# Designing a minibinder for a YokE-like PH domain

The target is a YokE-like PH domain-containing protein from Lachnospiraceae.

Target sequence: MLTEEKLENLILKYDIPYNHNIALARRTTGREWVLPDTLENVKEFEKAEYFYVCFSEQGICIFPALENWNSGEPLVFGWKQITGFEVKKGWFTENDLRLSSGKVRLRLKLVKKMANNSWVRENMIFLDSVNYYRR

Starting binder: NNKKISKEEFNEQKKEYYNDTEKDLMKQMKKLEKNYKKSGKKGKAAKKEYENKADALKDKYADIYIDGLEAMEDEYDRLQ

Structure prediction before any mutation:
Amino acid sequence: MLTEEKLENLILKYDIPYNHNIALARRTTGREWVLPDTLENVKEFEKAEYFYVCFSEQGICIFPALENWNSGEPLVFGWKQITGFEVKKGWFTENDLRLSSGKVRLRLKLVKKMANNSWVRENMIFLDSVNYYRR
Amino acid sequence: NNKKISKEEFNEQKKEYYNDTEKDLMKQMKKLEKNYKKSGKKGKAAKKEYENKADALKDKYADIYIDGLEAMEDEYDRLQ
Repeated sequence: MLTEEKLENLILKYDIPYNHNIALARRTTGREWVLPDTLENVKEFEKAEYFYVCFSEQGICIFPALENWNSGEPLVFGWKQITGFEVKKGWFTENDLRLSSGKVRLRLKLVKKMANNSWVRENMIFLDSVNYYRR
Repeated sequence: NNKKISKEEFNEQKKEYYNDTEKDLMKQMKKLEKNYKKSGKKGKAAKKEYENKADALKDKYADIYIDGLEAMEDEYDRLQ
């Protein structure tokens, strides 16, 4: 998994300062995603099991985690482009995120805690406290 | 366990640990639900209290599961 420092540097490319605002997510099994027609790295998104999800006042950036845990290019959504957004309490290890933007539909499991990666739990606590920057 | 095991055996042990932890959680969730129904309490406040207790129970078992999983992974790595 990428270090917290590398994740901070990653989102700085998008003018987003780090403040515990990155979640770890995994693909929801049994549900098909509807991705943008123009997505150039669609294979990376379709193959990825894990994602780094950055929340901010600007919106949501979803980075696929590649086999080596390095990030691929993200899907970027401004809050004005998001037509549906919901984080619901899931079973006991994860929460459910649903996102739609026009015809785009994504479903992810937000990981509550990850072995040997304390930033995952810390960031989920923060994101819950600010309601994922949802307006 | 002090023996080196295969990746496949370890994955099966992790699956069993998840299932056992989930089974214990489900038992506690059933007790909580039974107590709520037995109480006869109705309305938004009573339902909210029940839902809060259910959420706390899930959080407790998430911690139990993750702590155990960390220990299992540490031991597996040590034996490799």

Every structure and effect here is a computer prediction, with nothing measured in a lab.

## The binder's two helices

What does I66Y do in the binder's second helix?

Prediction: The design is predicted to bind worse than the start, which remains the working design. Binder Ile66 rests against target Lys113, whose long hydrocarbon stem suits a nonpolar neighbour. Tyrosine may be too bulky here, but the variant has no reliable placement on the target to show this.

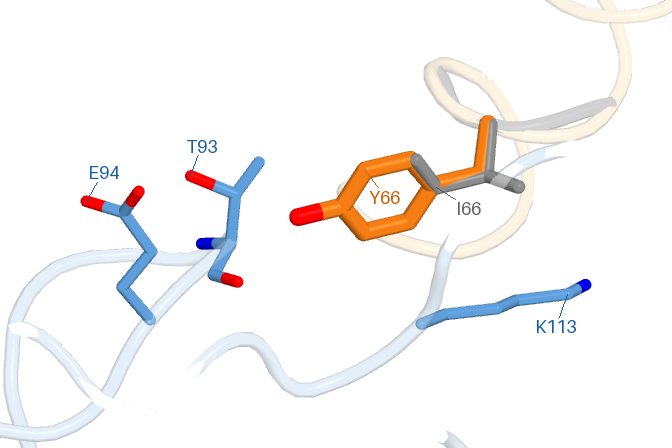
I66Y overlaid on the earlier pose, with the old side chain gray, the new one orange, and target Thr93, Glu94 and Lys113 blue. These views use one predicted model apiece and draw its polar contacts as dashes; the text counts only contacts that most of the models share.

How does M29I/D67W fare, with one substitution in each helix?

Prediction: The predicted effect is negative. Binder Met29 only grazes target Trp91, and binder Asp67 has no lasting contact, so the old contacts explain little. The new ones are uncertain, and neither substitution can be singled out.

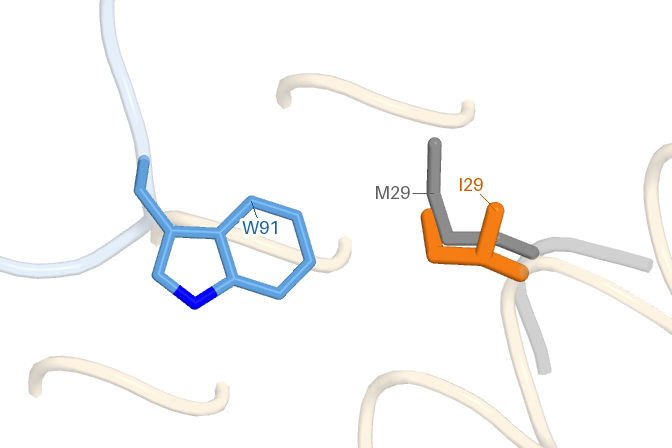
M29I beside target Trp91.

What follows from enlarging two side chains with Y18W/A62L?

Prediction: Binding is predicted to be worse. Binder Tyr18 and Ala62 both lie against target Phe92. Enlarging both could crowd that ring, although the resulting complex is too uncertain to confirm it.

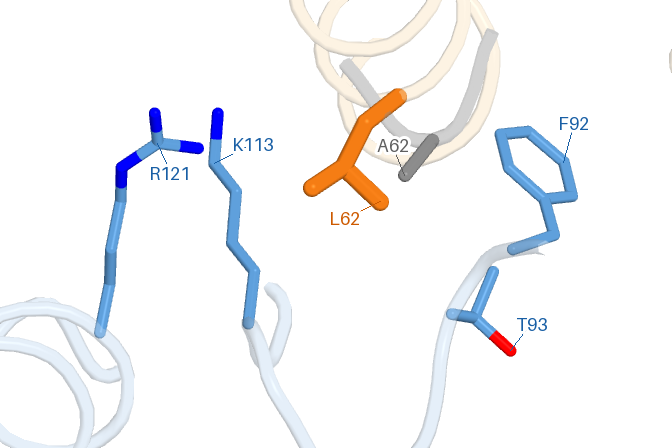
A62L with target Phe92, Thr93, Lys113 and Arg121.

What does Y18L do on its own?

Prediction: Its predicted effect is negative. Leucine is nonpolar but lacks the flat ring that binder Tyr18 sets against target Phe92, and no dependable pose emerges. Together with the tryptophan design, this suggests that tyrosine's size and shape suit the position.

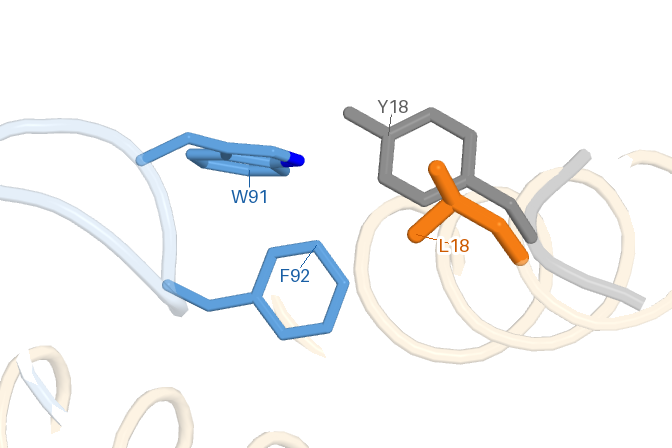
Y18L near target Trp91 and Phe92.

What happens when D59Q/D74A removes two negative charges?

Prediction: This design is predicted to bind worse, and its position on the target is unclear. Binder Asp59 forms a salt bridge, a pairing of opposite charges, with target Lys112, while binder Asp74 hardly reaches target Asn116. Neutral glutamine cannot keep the bridge, which is a plausible cost.

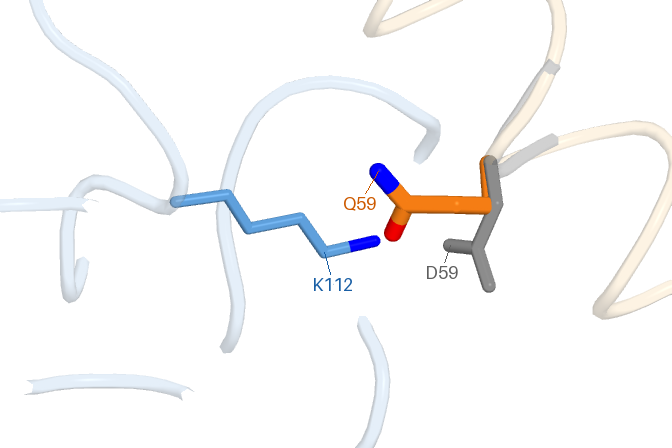
D59Q overlaid on the earlier pose, with target Lys112.

How does N11E/A62L/D74A compare with the start?

Prediction: The predicted effect is positive, and this becomes the working design. Where binder Ala62 touched target Phe92, Leu62 reaches target Thr93, Lys112 and Lys113, probably covering their nonpolar portions. Binder Glu11 and Ala74 make no steady contacts. Elsewhere, binder Met29 and Ile66 gain packing against target Trp91 and Ala115, respectively, while binder Asp55 and Lys58 lose packing against target Lys89 and Phe92.

Leu62 is the likeliest contributor, though it is not isolated. Both A62L and D74A appeared earlier in designs that fared worse, so a combined result need not describe each substitution.

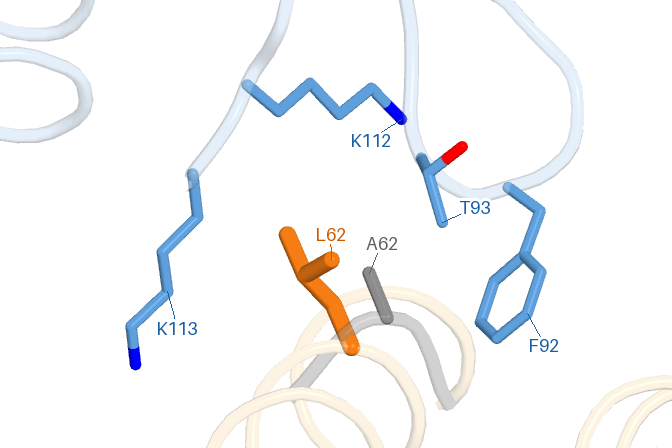
A62L among target Phe92, Thr93, Lys112 and Lys113.

## Around target Lys89 and Trp91

What does the charge reversal D55K do?

Prediction: The design is predicted to bind far worse. Binder Asp55 pairs with Lys89 on a target strand. Lysine would put two positive charges together, and trading attraction for repulsion may be why the binder no longer finds a clear position.

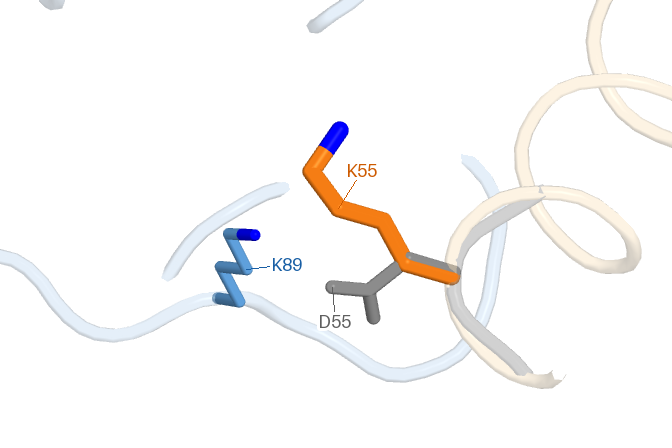
D55K overlaid on the earlier pose, with target Lys89.

What comes of replacing three glutamates through E22M/E70G/E73R?

Prediction: The predicted effect is strongly negative, with no trustworthy pose. Binder Glu22 hydrogen-bonds to target Trp91 and lies against both Trp91 and Phe92. Binder Glu70 touches target Ala115 and hydrogen-bonds to the backbone of target Asn116, a residue that binder Glu73 also bonds with. The replacements remove all three carboxylate acceptors, and glycine may loosen the helix too. Their separate costs are unknown.

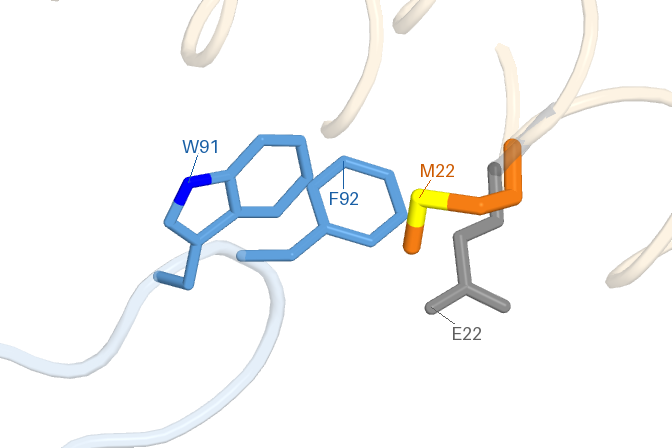
E22M with target Trp91 and Phe92.

How does the working design respond to M26E/K58M/E70D?

Prediction: It is predicted to bind worse. Binder Glu26 keeps methionine's contact with target Trp91, and binder Met58 extends from that tryptophan to target Lys89 and Phe92. However, the shorter Asp70 gives up the binder's contacts from that position to target Ala115 and Asn116.

Target Lys89 switches its salt bridge from binder Asp55, which now packs against it, to Asp59. Target Lys113 loses both its packing with binder Leu62 and its bridge to binder Asp63. These losses may outweigh the broader contact at position 58.

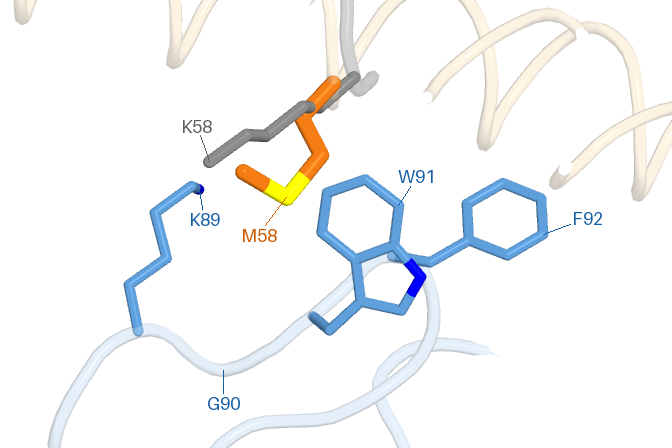
K58M alongside target Lys89, Gly90, Trp91 and Phe92.

## Around target Ala115 and Asn116

What does L69I/E73I do toward the end of the second helix?

Prediction: The design is predicted to bind better, and both substitutions are carried forward. Binder Leu69 only brushed target Ala115, whereas Ile69 settles against it. Isoleucine branches closer to the backbone, which may suit alanine's small methyl group.

Binder Ile73 loses glutamate's hydrogen bond to target Asn116 and only skims that residue and Ala115, so the bond appears dispensable here. Binder Ile66 also loses its contact with target Ala115. The new packing points to position 69, but the pair shares the credit.

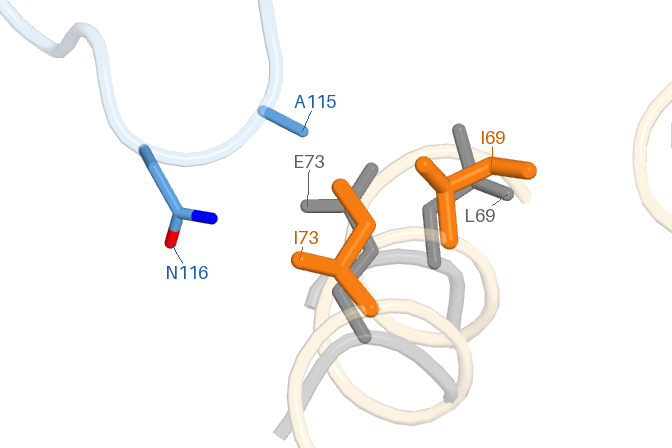
L69I and E73I beside target Ala115 and Asn116.

What is the effect of D55W/E70T?

Prediction: Binding is predicted to be much worse, and the arrangement of the complex becomes uncertain. Tryptophan cannot replace the charge that binder Asp55 offers target Lys89. Threonine is probably too short to reach the backbone of target Asn116 as binder Glu70 does. Either loss would fit the earlier results at these positions.

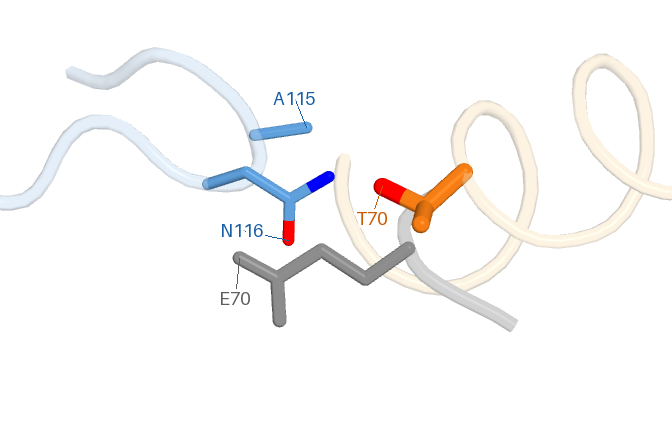
E70T with target Ala115 and Asn116.

## The target's aromatic loop

How does L25F/K58E/Y61L fare?

Prediction: The predicted effect is large and negative. In the working design, binder Leu25 sits against target Trp91 and Phe92, binder Lys58 lies along the tryptophan, and binder Tyr61 just reaches the phenylalanine. A larger residue at 25 might crowd the rings, and glutamate at 58 reverses the charge while shortening the nonpolar stem. Without a reliable new pose, these remain possibilities.

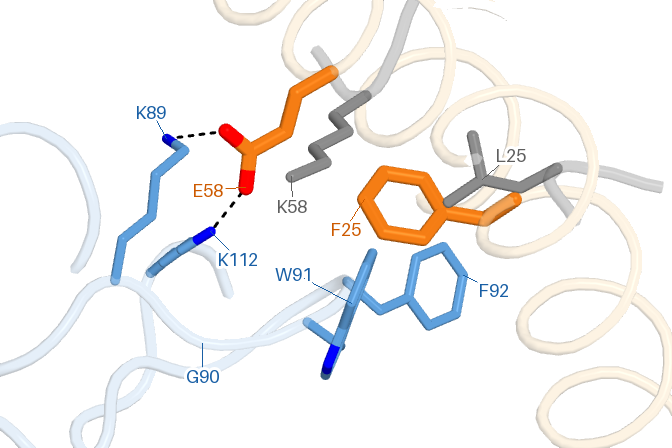
K58E and L25F with target Lys89, Gly90, Trp91, Phe92 and Lys112.

What does T21I do in the first helix?

Prediction: Its predicted effect is positive, and it joins the working design. Both threonine and isoleucine contact target Phe92, but isoleucine replaces a hydroxyl with a larger hydrocarbon group, probably giving the ring a better nonpolar surface. Binder Ile66 also regains target Ala115, while binder Tyr18 loses a contact with target Thr93. Here the gain belongs to a single substitution.

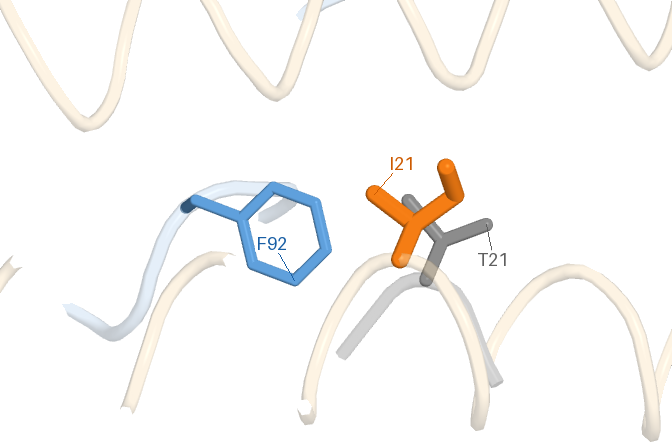
T21I beside target Phe92.

What happens with E22D, which keeps the charge?

Prediction: The design is predicted to bind far worse and cannot be placed with confidence. Aspartate is one methylene group shorter than glutamate. Binder Glu22 probably needs that length to hydrogen-bond to target Trp91 while lying against both Trp91 and Phe92. Negative charge alone is not enough.

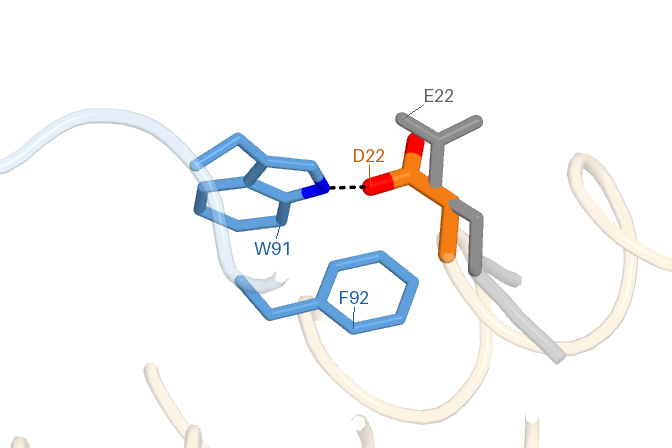
E22D near target Trp91 and Phe92.

## Along the target loop from Lys112 to Asn116

What results from Y61K/L62I/I73V?

Prediction: The predicted effect is strongly negative, leaving the new contacts unresolved. Binder Tyr61 now rests on target Phe92 in the working design, and lysine would exchange its ring for a flexible, charged chain. Isoleucine at binder position 62 may not reproduce leucine's fit against target Thr93, Lys112 and Lys113. Binder Ile73 has only glancing contacts, making it a less likely cause.

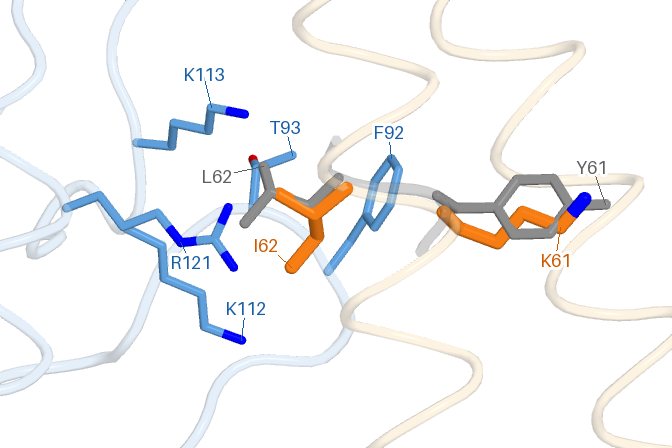
L62I and Y61K with target Phe92, Thr93, Lys112, Lys113 and Arg121.

How does N1Q/L62A compare with the working design?

Prediction: It is predicted to bind worse. Binder position 1 has no steady target contact with either side chain. Binder Ala62 keeps target Lys113 and touches Phe92, but lacks leucine's reach to Thr93 and Lys112. This is the clearest support for Leu62, although N1Q accompanies the change.

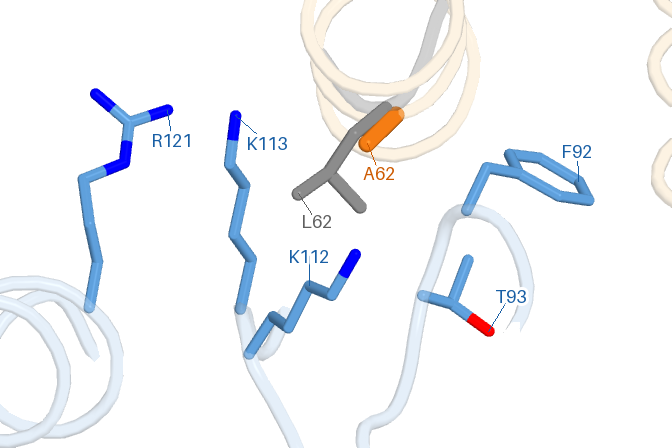
L62A among target Phe92, Thr93, Lys112, Lys113 and Arg121.

What does I69S do?

Prediction: The design is predicted to bind far worse. Binder Ile69 packs against target Ala115, which the small, polar serine scarcely reaches. Binder Ile66 also loses that alanine, and binder Asp63 loses a salt bridge to target Arg121. Nonpolar bulk at 69 therefore seems to help seat this whole stretch of helix.

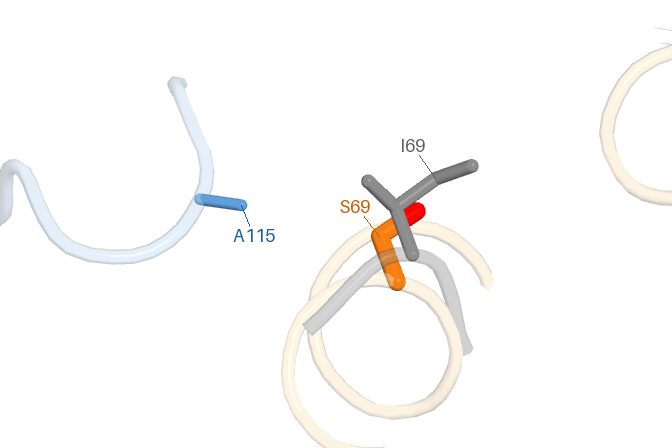
I69S beside target Ala115.

## What the target wants from a binder

The best design is the one made by T21I, carrying N11E/T21I/A62L/L69I/E73I/D74A in all. It is predicted to bind far better than the start, with a confidently modelled interface.

Final binder: NNKKISKEEFEEQKKEYYNDIEKDLMKQMKKLEKNYKKSGKKGKAAKKEYENKADALKDKYLDIYIDGIEAMIAEYDRLQ

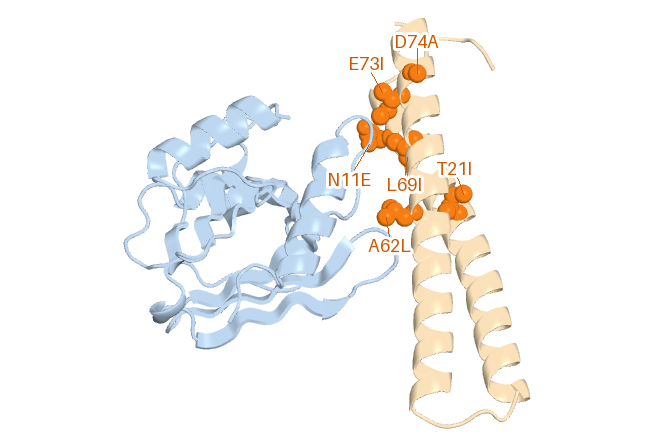
The final complex, with the target pale blue, the binder pale orange and side chains that differ from the start as orange spheres.

The predictions favor a largely nonpolar cradle for target Trp91 and Phe92, formed by binder Tyr18, Ile21, Leu25, Met26, Lys58, Tyr61 and Tyr65. Within it, they prefer tyrosine to leucine at 18, isoleucine to threonine at 21, and a glutamate at 22 long enough to hydrogen-bond to the tryptophan.

Along target Lys112 to Ala115, they favor aliphatic side chains: binder Leu62, Ile66 and Ile69. Acidic residues complete the interface, with binder Asp55 pairing with target Lys89, binder Asp63 with target Lys113 and Arg121, and binder Glu70 reaching the backbone of target Asn116.

The clearest things to avoid in the binder are a positive charge at 55, a shorter acid at 22, a small polar residue at 69 and tyrosine at 66. The predictions also lean against replacing Glu70 or Leu62, though that evidence comes only from combined substitutions.